Mutations in a minibinder against a DUF4180 domain-containing protein

Target, a DUF4180 domain-containing protein from Enterobacterales, or possibly one domain of it: MSYAVQQIHDLCLVVFAEAGPMLKDENDVSLFIAPAFEHEAGMIALPVNRLDATFFQLRSGIAGAVLQKFINYRLRVALLGDITPWLAKSNALQDFVREANRGEQVWFLPSLAELEQRLSA

Starting minibinder, 67 residues: PSEPVRELAARVMSIIERTDPGGRESFEELMIKAGVFTDAAGLSPRDARQAEALLARRIAEFLRRVR

Folding the sequences together gives this model.
């Protein structure tokens, strides 16, 4: 699985490539956590194209299950990319994303550049 | 244990020894980390149980050695 490692201040960040195995549900999470443990990362950054469509359908329960596992392993998660098509279909997703972005555990951001800017502030 | 199990355990122990050389994490915390690597490896249920048992012994030995 292809990824890059970055250091931003005191935070080690694992940035996953757009190509690679999908994170379809909570059973796939270890594939993304293992590199973070190997490099002592506090956060992963994952392109949204690595997520199955069911992640954005909140009634599936997939987002909750996946994100809870990252929280349990003490890893912050940044999901990078354009989710406007999903936001347009779901007020619940809009609310979820807004509340997540107010916190520190899970962020939905348009790109790595925005993540880097937020972590540098 | 089979060769894939021994190879995995060796790789996991190499990571643990590099990232926590003083054994600062608890046995339980290190077993949780080891479980992430065994799960990511996609082993059969039997091989996964053997890897867990082998890693439990290796982690206990490591902690006794470095503490």
């Amino acid at each position: 699985m292809s990824y890059a490692v970055q250091q931003i201040h005191d935070l080690c960040l694992v940035v996953f490539a757009e190509a690679g195995p999908m994170l379809k549900d909570e059973n796939d999470v270890s594939l993304f956590i293992a590199p973070a443990f190997e490099h002592e990362a506090g956060m992963i950054a994952l392109p949204v194209n690595r997520l199955d469509a069911t992640f954005f359908q909140l009634r599936s329960g997939i987002a909750g299950a996946v994100l809870q596992k990252f929280i349990n392993y003490r890893l912050r998660v940044a999901l990078l990319g354009d989710i406007t098509p999903w936001l347009a279909k779901s007020n619940a997703l809009q609310d979820f994303v807004r509340e997540a972005n107010r916190g520190e555990q899970v962020w939905f951001l348009p790109s790595l550049a925005e993540l880097e800017q937020r972590l540098s502030a | 244990p089979s060769e894939p199990v021994r190879e995995l355990a060796a790789r996991v122990m190499s990571i643990i020894e590099r990232t926590d050389p003083g054994g600062r994490e608890s046995f339980e915390e290190l077993m949780i980390k080891a479980g992430v690597f065994t799960d990511a490896a996609g082993l059969s249920p039997r091989d996964a149980r053997q890897a867990e048992a082998l890693l439990a012994r290796r982690i206990a030995e490591f902690l006794r050695r470095v503490r």

The site on the target comprised Ser30, Leu31, Ile33, Ala34, Phe37, Glu38 and Tyr73, all in helices, and Glu40 in a loop. All structures and binding effects below were computed, and none was measured. The starting design, which could not be placed on the target with confidence, served as the first lead.

1. F27L was predicted to boost binding. The mutation replaced an aromatic ring in the binder's second helix with a smaller, aliphatic side chain. Leu27 made no lasting contact with the target, so the gain was probably indirect, perhaps through the binder's own packing. This mutant became the current lead.

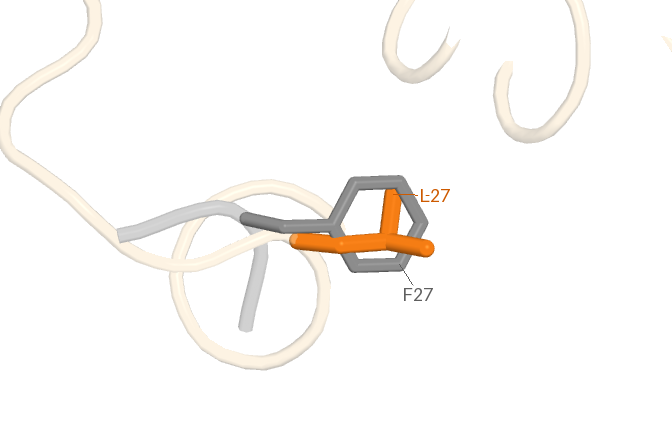
F27L, with the old side chain in gray and the new one in orange; target residues, blue in these close-ups, are too distant to appear here. These views use one predicted model apiece and draw its polar contacts as dashes; the discussion ignores those that don't recur across predictions.

2. With D39E, the binder was predicted to bind better. Asp39, in the second helix, had hydrogen-bonded to the target's Ser30. Glu39 kept that bond and also rested against the serine, suggesting that an extra methylene let the carboxylate reach the hydroxyl more comfortably. The mutation was carried forward alongside F27L.

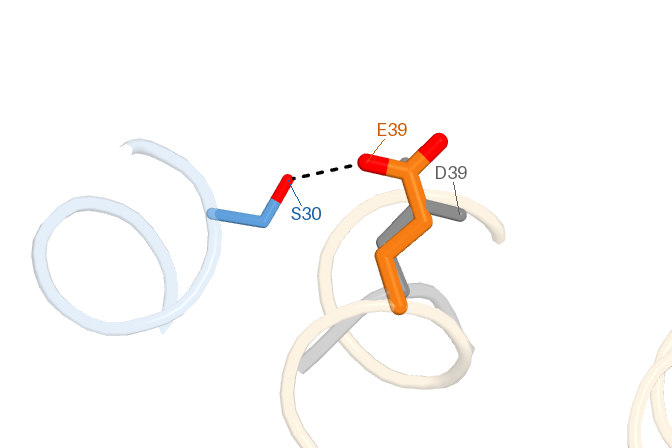
D39E beside target Ser30.

3. E39R was predicted to diminish binding sharply. Glu39 had bonded to and packed against target Ser30, whereas the mutant had no reliable placement. Arginine is longer, oppositely charged and a hydrogen-bond donor, so it was probably a poor substitute for an acceptor. Glu39 was retained.

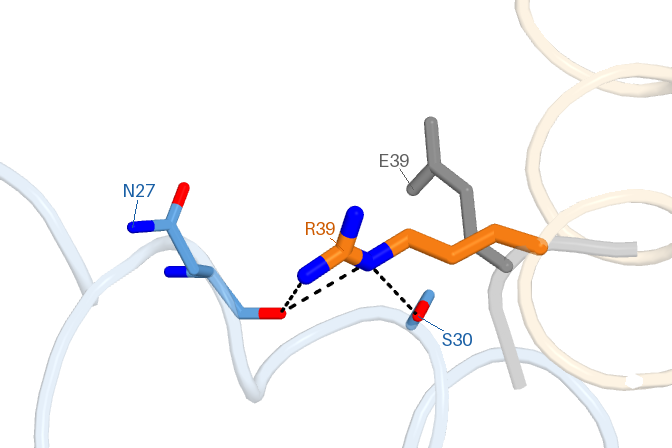
E39R with target Asn27 and Ser30.

4. The I15F mutant was predicted to bind much worse than the current lead. Ile15, in the first helix, had packed against target Glu38, and with phenylalanine there the complex could no longer be modelled confidently. A rigid ring may have been the wrong shape for a space that suited isoleucine.

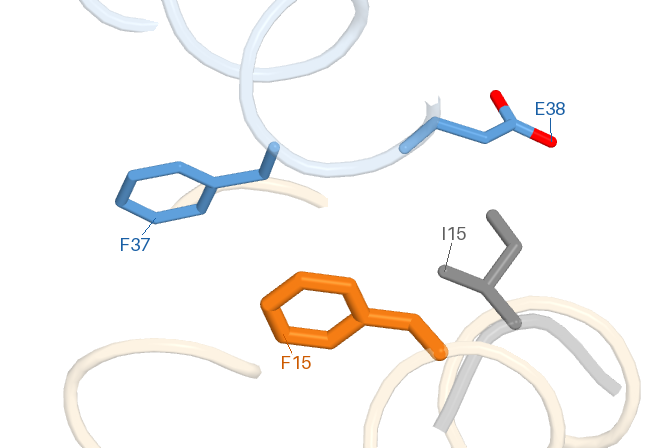
I15F with target Phe37 and Glu38.

5. V36L was predicted to diminish binding greatly. Val36, in the second helix, had nestled among the target's Ser30, Ile33, Ala34, Phe37 and Tyr73, a largely hydrophobic patch. The mutant lacked a dependable binding mode. Leucine is just as nonpolar, but it is longer and branches farther out, which pointed to a tight requirement for shape.

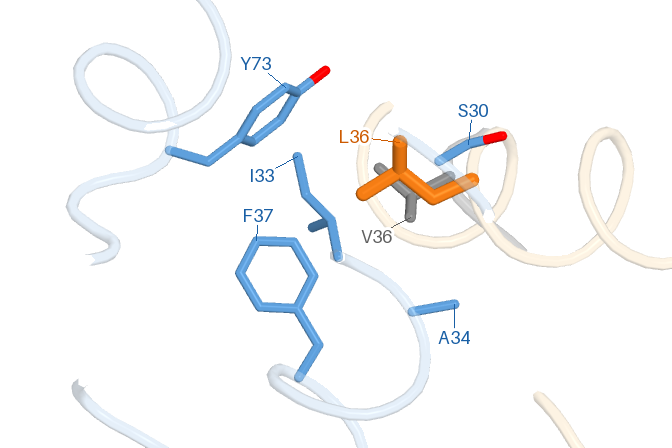
V36L among target Ser30, Ile33, Ala34, Phe37 and Tyr73.

6. For T19S, the prediction was much worse binding. Thr19, in the first helix, had leaned on Glu40 in the target's loop, while the mutant's position on the target was uncertain. Serine keeps the hydroxyl but lacks the methyl group, which may have supplied that packing.

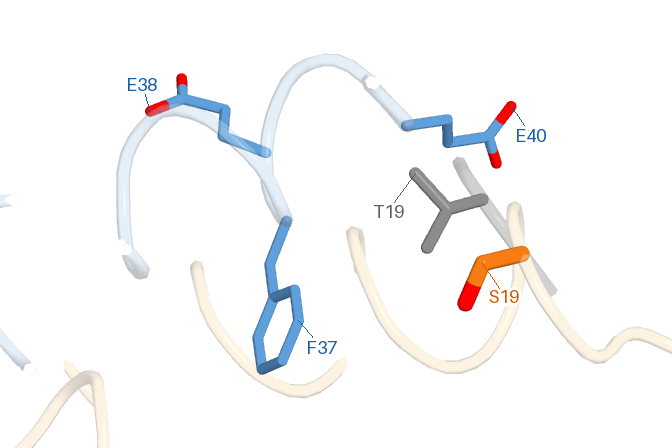
T19S with target Phe37, Glu38 and Glu40.

7. G35R was predicted to boost binding greatly. Neither Gly35 nor Arg35 had a persistent contact with the target, but the binder's nearby Phe37 gained packing against target Glu38. Replacing a flexible glycine may have steadied the second helix, and the added positive charge may have suited an acidic target; the contacts could not settle this. The current lead became F27L/G35R/D39E.

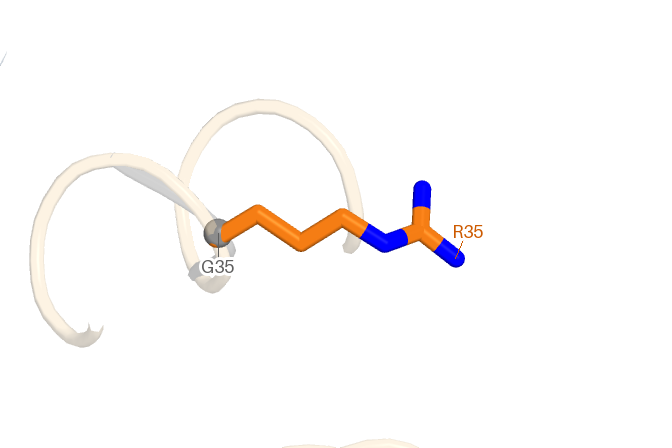
G35R, with no target residue near enough to be drawn.

8. The F37R mutant was predicted to bind far worse. The binder's Phe37 had lain against the target's Ala34, Phe37 and Glu38, and with arginine no trustworthy arrangement emerged. Although arginine could in principle pair with that glutamate, the position seemed to need a broad nonpolar face.

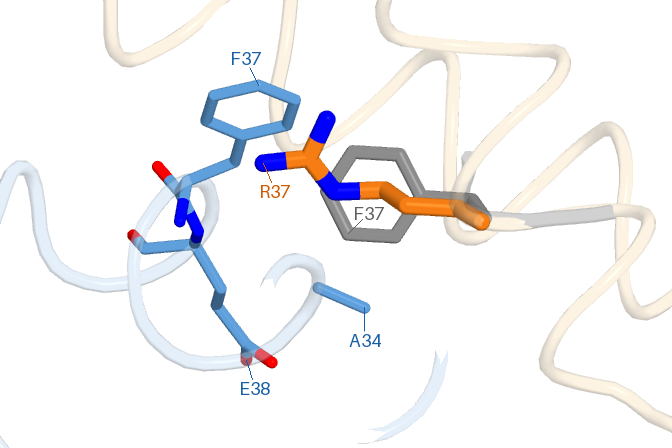
F37R laid onto the earlier design's pose, with target Ala34, Phe37 and Glu38.

9. I15T was predicted to diminish binding severely. Where Ile15 had packed on target Glu38, Thr15 only grazed it, and the salt bridge from the binder's Arg11 to the same glutamate disappeared. Isoleucine may have helped hold Glu38 in place for that pairing. Neither a larger ring nor a smaller polar group had replaced it successfully.

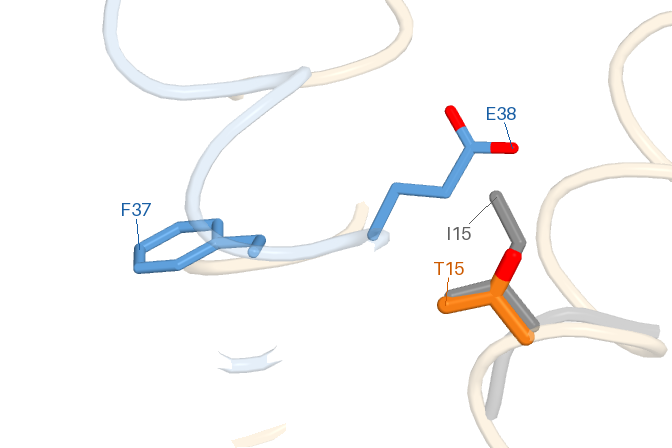
I15T with target Phe37 and Glu38.

10. With F37H, the binder was predicted to bind much worse. The packing of its Phe37 on target Ala34, Phe37 and Glu38 gave way to an unresolved placement. Histidine keeps a flat ring but is smaller and more polar, so, as with arginine, the lost hydrophobic surface was a likely cause.

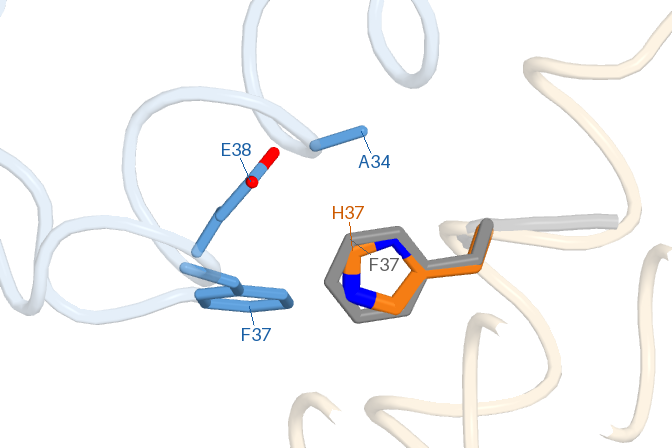
F37H with target Ala34, Phe37 and Glu38.

11. A40S was predicted to diminish binding markedly. Ala40, in the second helix, had only brushed the target's Ser30, Leu31 and Ala34, whereas Ser40 packed against Ser30 and Leu31. Closer contact therefore did not explain the result. Possible costs were a hydroxyl partly buried beside leucine and serine's weaker preference for helices.

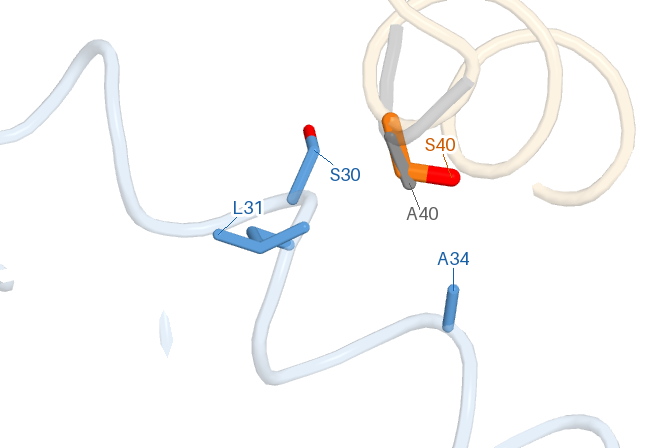
A40S with target Ser30, Leu31 and Ala34.

12. The E29V mutant was predicted to bind worse, though the drop was less severe than the earlier losses. Neither side chain at this position in the second helix engaged the target consistently, and the binder's Ala40 even gained packing on target Leu31. The contacts offered no explanation, but valine generally favors helices less than glutamate does.

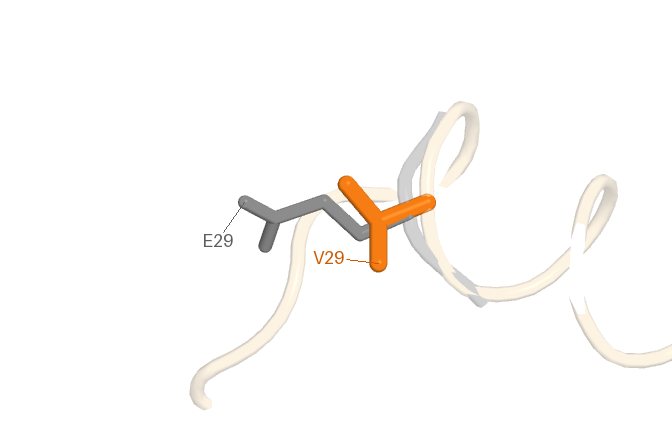
E29V, with no target residue within drawing range.

13. V36S was predicted to diminish binding steeply. Val36 had fitted against target Ser30, Ile33, Ala34, Phe37 and Tyr73, and the serine mutant could not be positioned reliably. A small polar side chain probably left this patch poorly covered, just as leucine may have overfilled it.

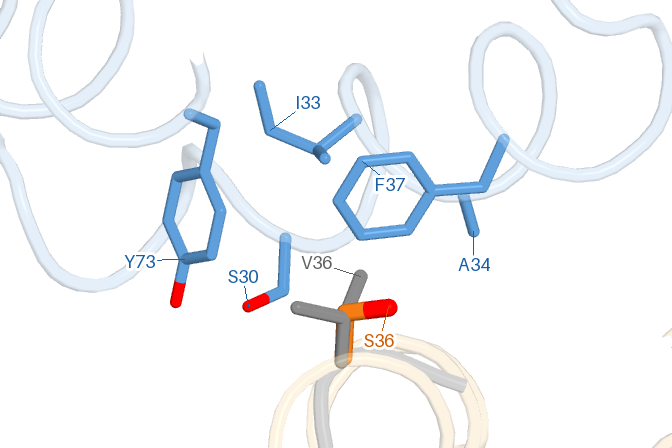
V36S laid onto the earlier design's pose, with target Ser30, Ile33, Ala34, Phe37 and Tyr73.

14. Much worse binding was predicted for E39I. In the current lead, Glu39 still hydrogen-bonded to target Ser30, while the mutant had no well-defined place on the target. An isoleucine side chain cannot form that bond, and nonpolar bulk apparently did not compensate.

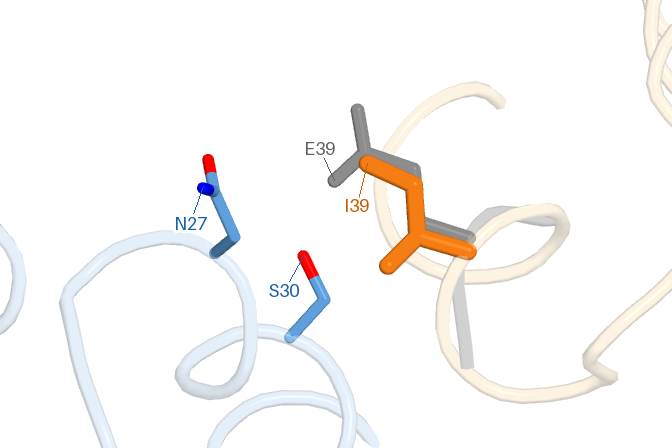
E39I laid onto the earlier design's pose, with target Asn27 and Ser30.

15. A40G was predicted to diminish binding strongly. Ala40 had touched target Ser30, Leu31 and Ala34 only lightly, yet the glycine mutant yielded no convincing complex. Glycine removes the methyl group and loosens the backbone. Together with the serine result, this suggested a need for a small, nonpolar, helix-favoring residue.

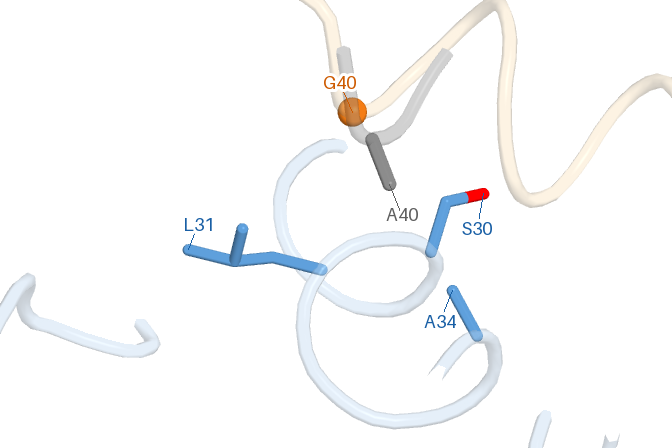
A40G laid onto the earlier design's pose, with target Ser30, Leu31 and Ala34.

16. The E39A mutant was predicted to bind far worse. Removing the carboxylate took away the group that bonded to target Ser30, and the binder's placement became doubtful. Alanine is small and suits helices, so crowding was an unlikely cause. Of the residues tried here, only the acidic ones supported the bond.

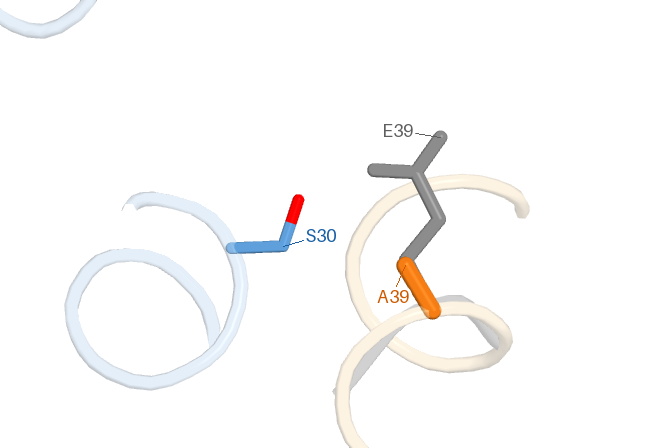
E39A laid onto the earlier design's pose, with target Ser30.

17. R24E was predicted to diminish binding substantially. Neither Arg24 nor Glu24, in a binder loop, had a stable contact with the target, but the mutant sat on the target differently. Local contacts did not account for the shift. The charge reversal might have disturbed the loop or disfavored the approach to an acidic surface.

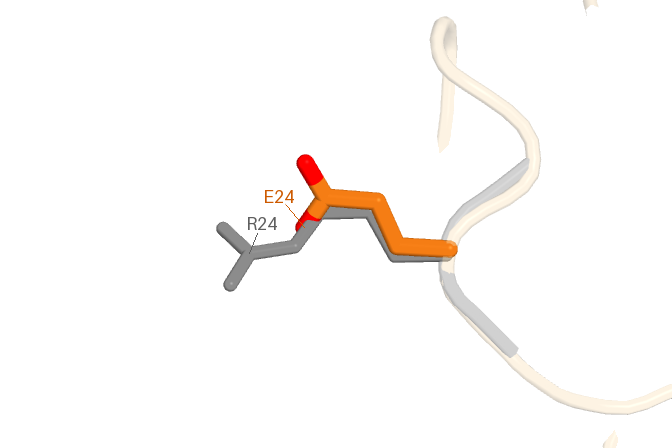
R24E, with the old binder laid onto the new pose and no target residue close enough to be drawn.

18. With V36T, the binder was predicted to bind much worse. The packing of Val36 against target Ser30, Ile33, Ala34, Phe37 and Tyr73 was replaced by an uncertain binding mode. Threonine nearly matches valine in shape but trades a methyl for a hydroxyl, so this position appeared to demand nonpolar character as well as fit.

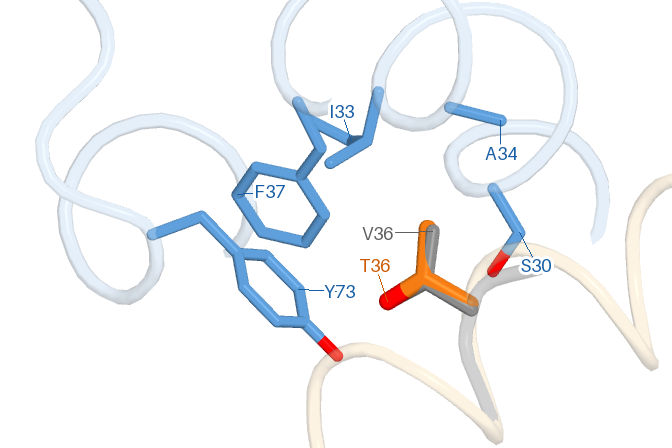
V36T laid onto the earlier design's pose, with target Ser30, Ile33, Ala34, Phe37 and Tyr73.

The best design was F27L/G35R/D39E. It was predicted to bind far better than the starting design, and its interface was modelled with confidence.

Final sequence: PSEPVRELAARVMSIIERTDPGGRESLEELMIKARVFTEAAGLSPRDARQAEALLARRIAEFLRRVR

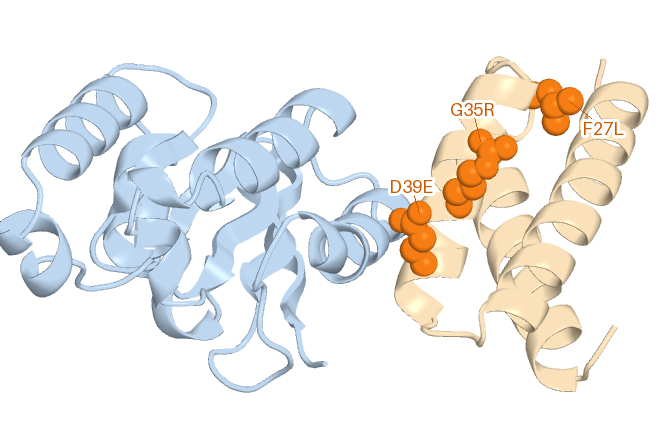
The whole final complex, with the target in pale blue, the binder in pale orange and the side chains that differ from the start as orange spheres.

Against this target, the predictions favored a closely fitted hydrophobic center on the binder's second helix. Position 36 needed valine's compact, nonpolar shape against target Ser30, Ile33, Ala34, Phe37 and Tyr73, and position 37 needed phenylalanine's ring against target Ala34, Phe37 and Glu38. Beside them, the predictions favored a carboxylate at 39, preferably glutamate, to bond with target Ser30, and alanine at 40.

On the first helix, Ile15 was favored for packing against target Glu38, and Thr19 against target Glu40. The binder's Arg11 formed a salt bridge with Glu38, its Arg18 hydrogen-bonded to that residue's backbone, and its Lys33, on the second helix, packed on target Phe37, although none of these was mutated. Away from direct contact, the predictions preferred the binder's Leu27, Arg35, Arg24 and Glu29, for reasons that remained uncertain.

The changes to avoid, by these predictions, were polar side chains at 15, 36, 37 or 40, extra bulk at 15 or 36, trimming at 19 or 40, loss of the acid at 39, and charge reversal at 24.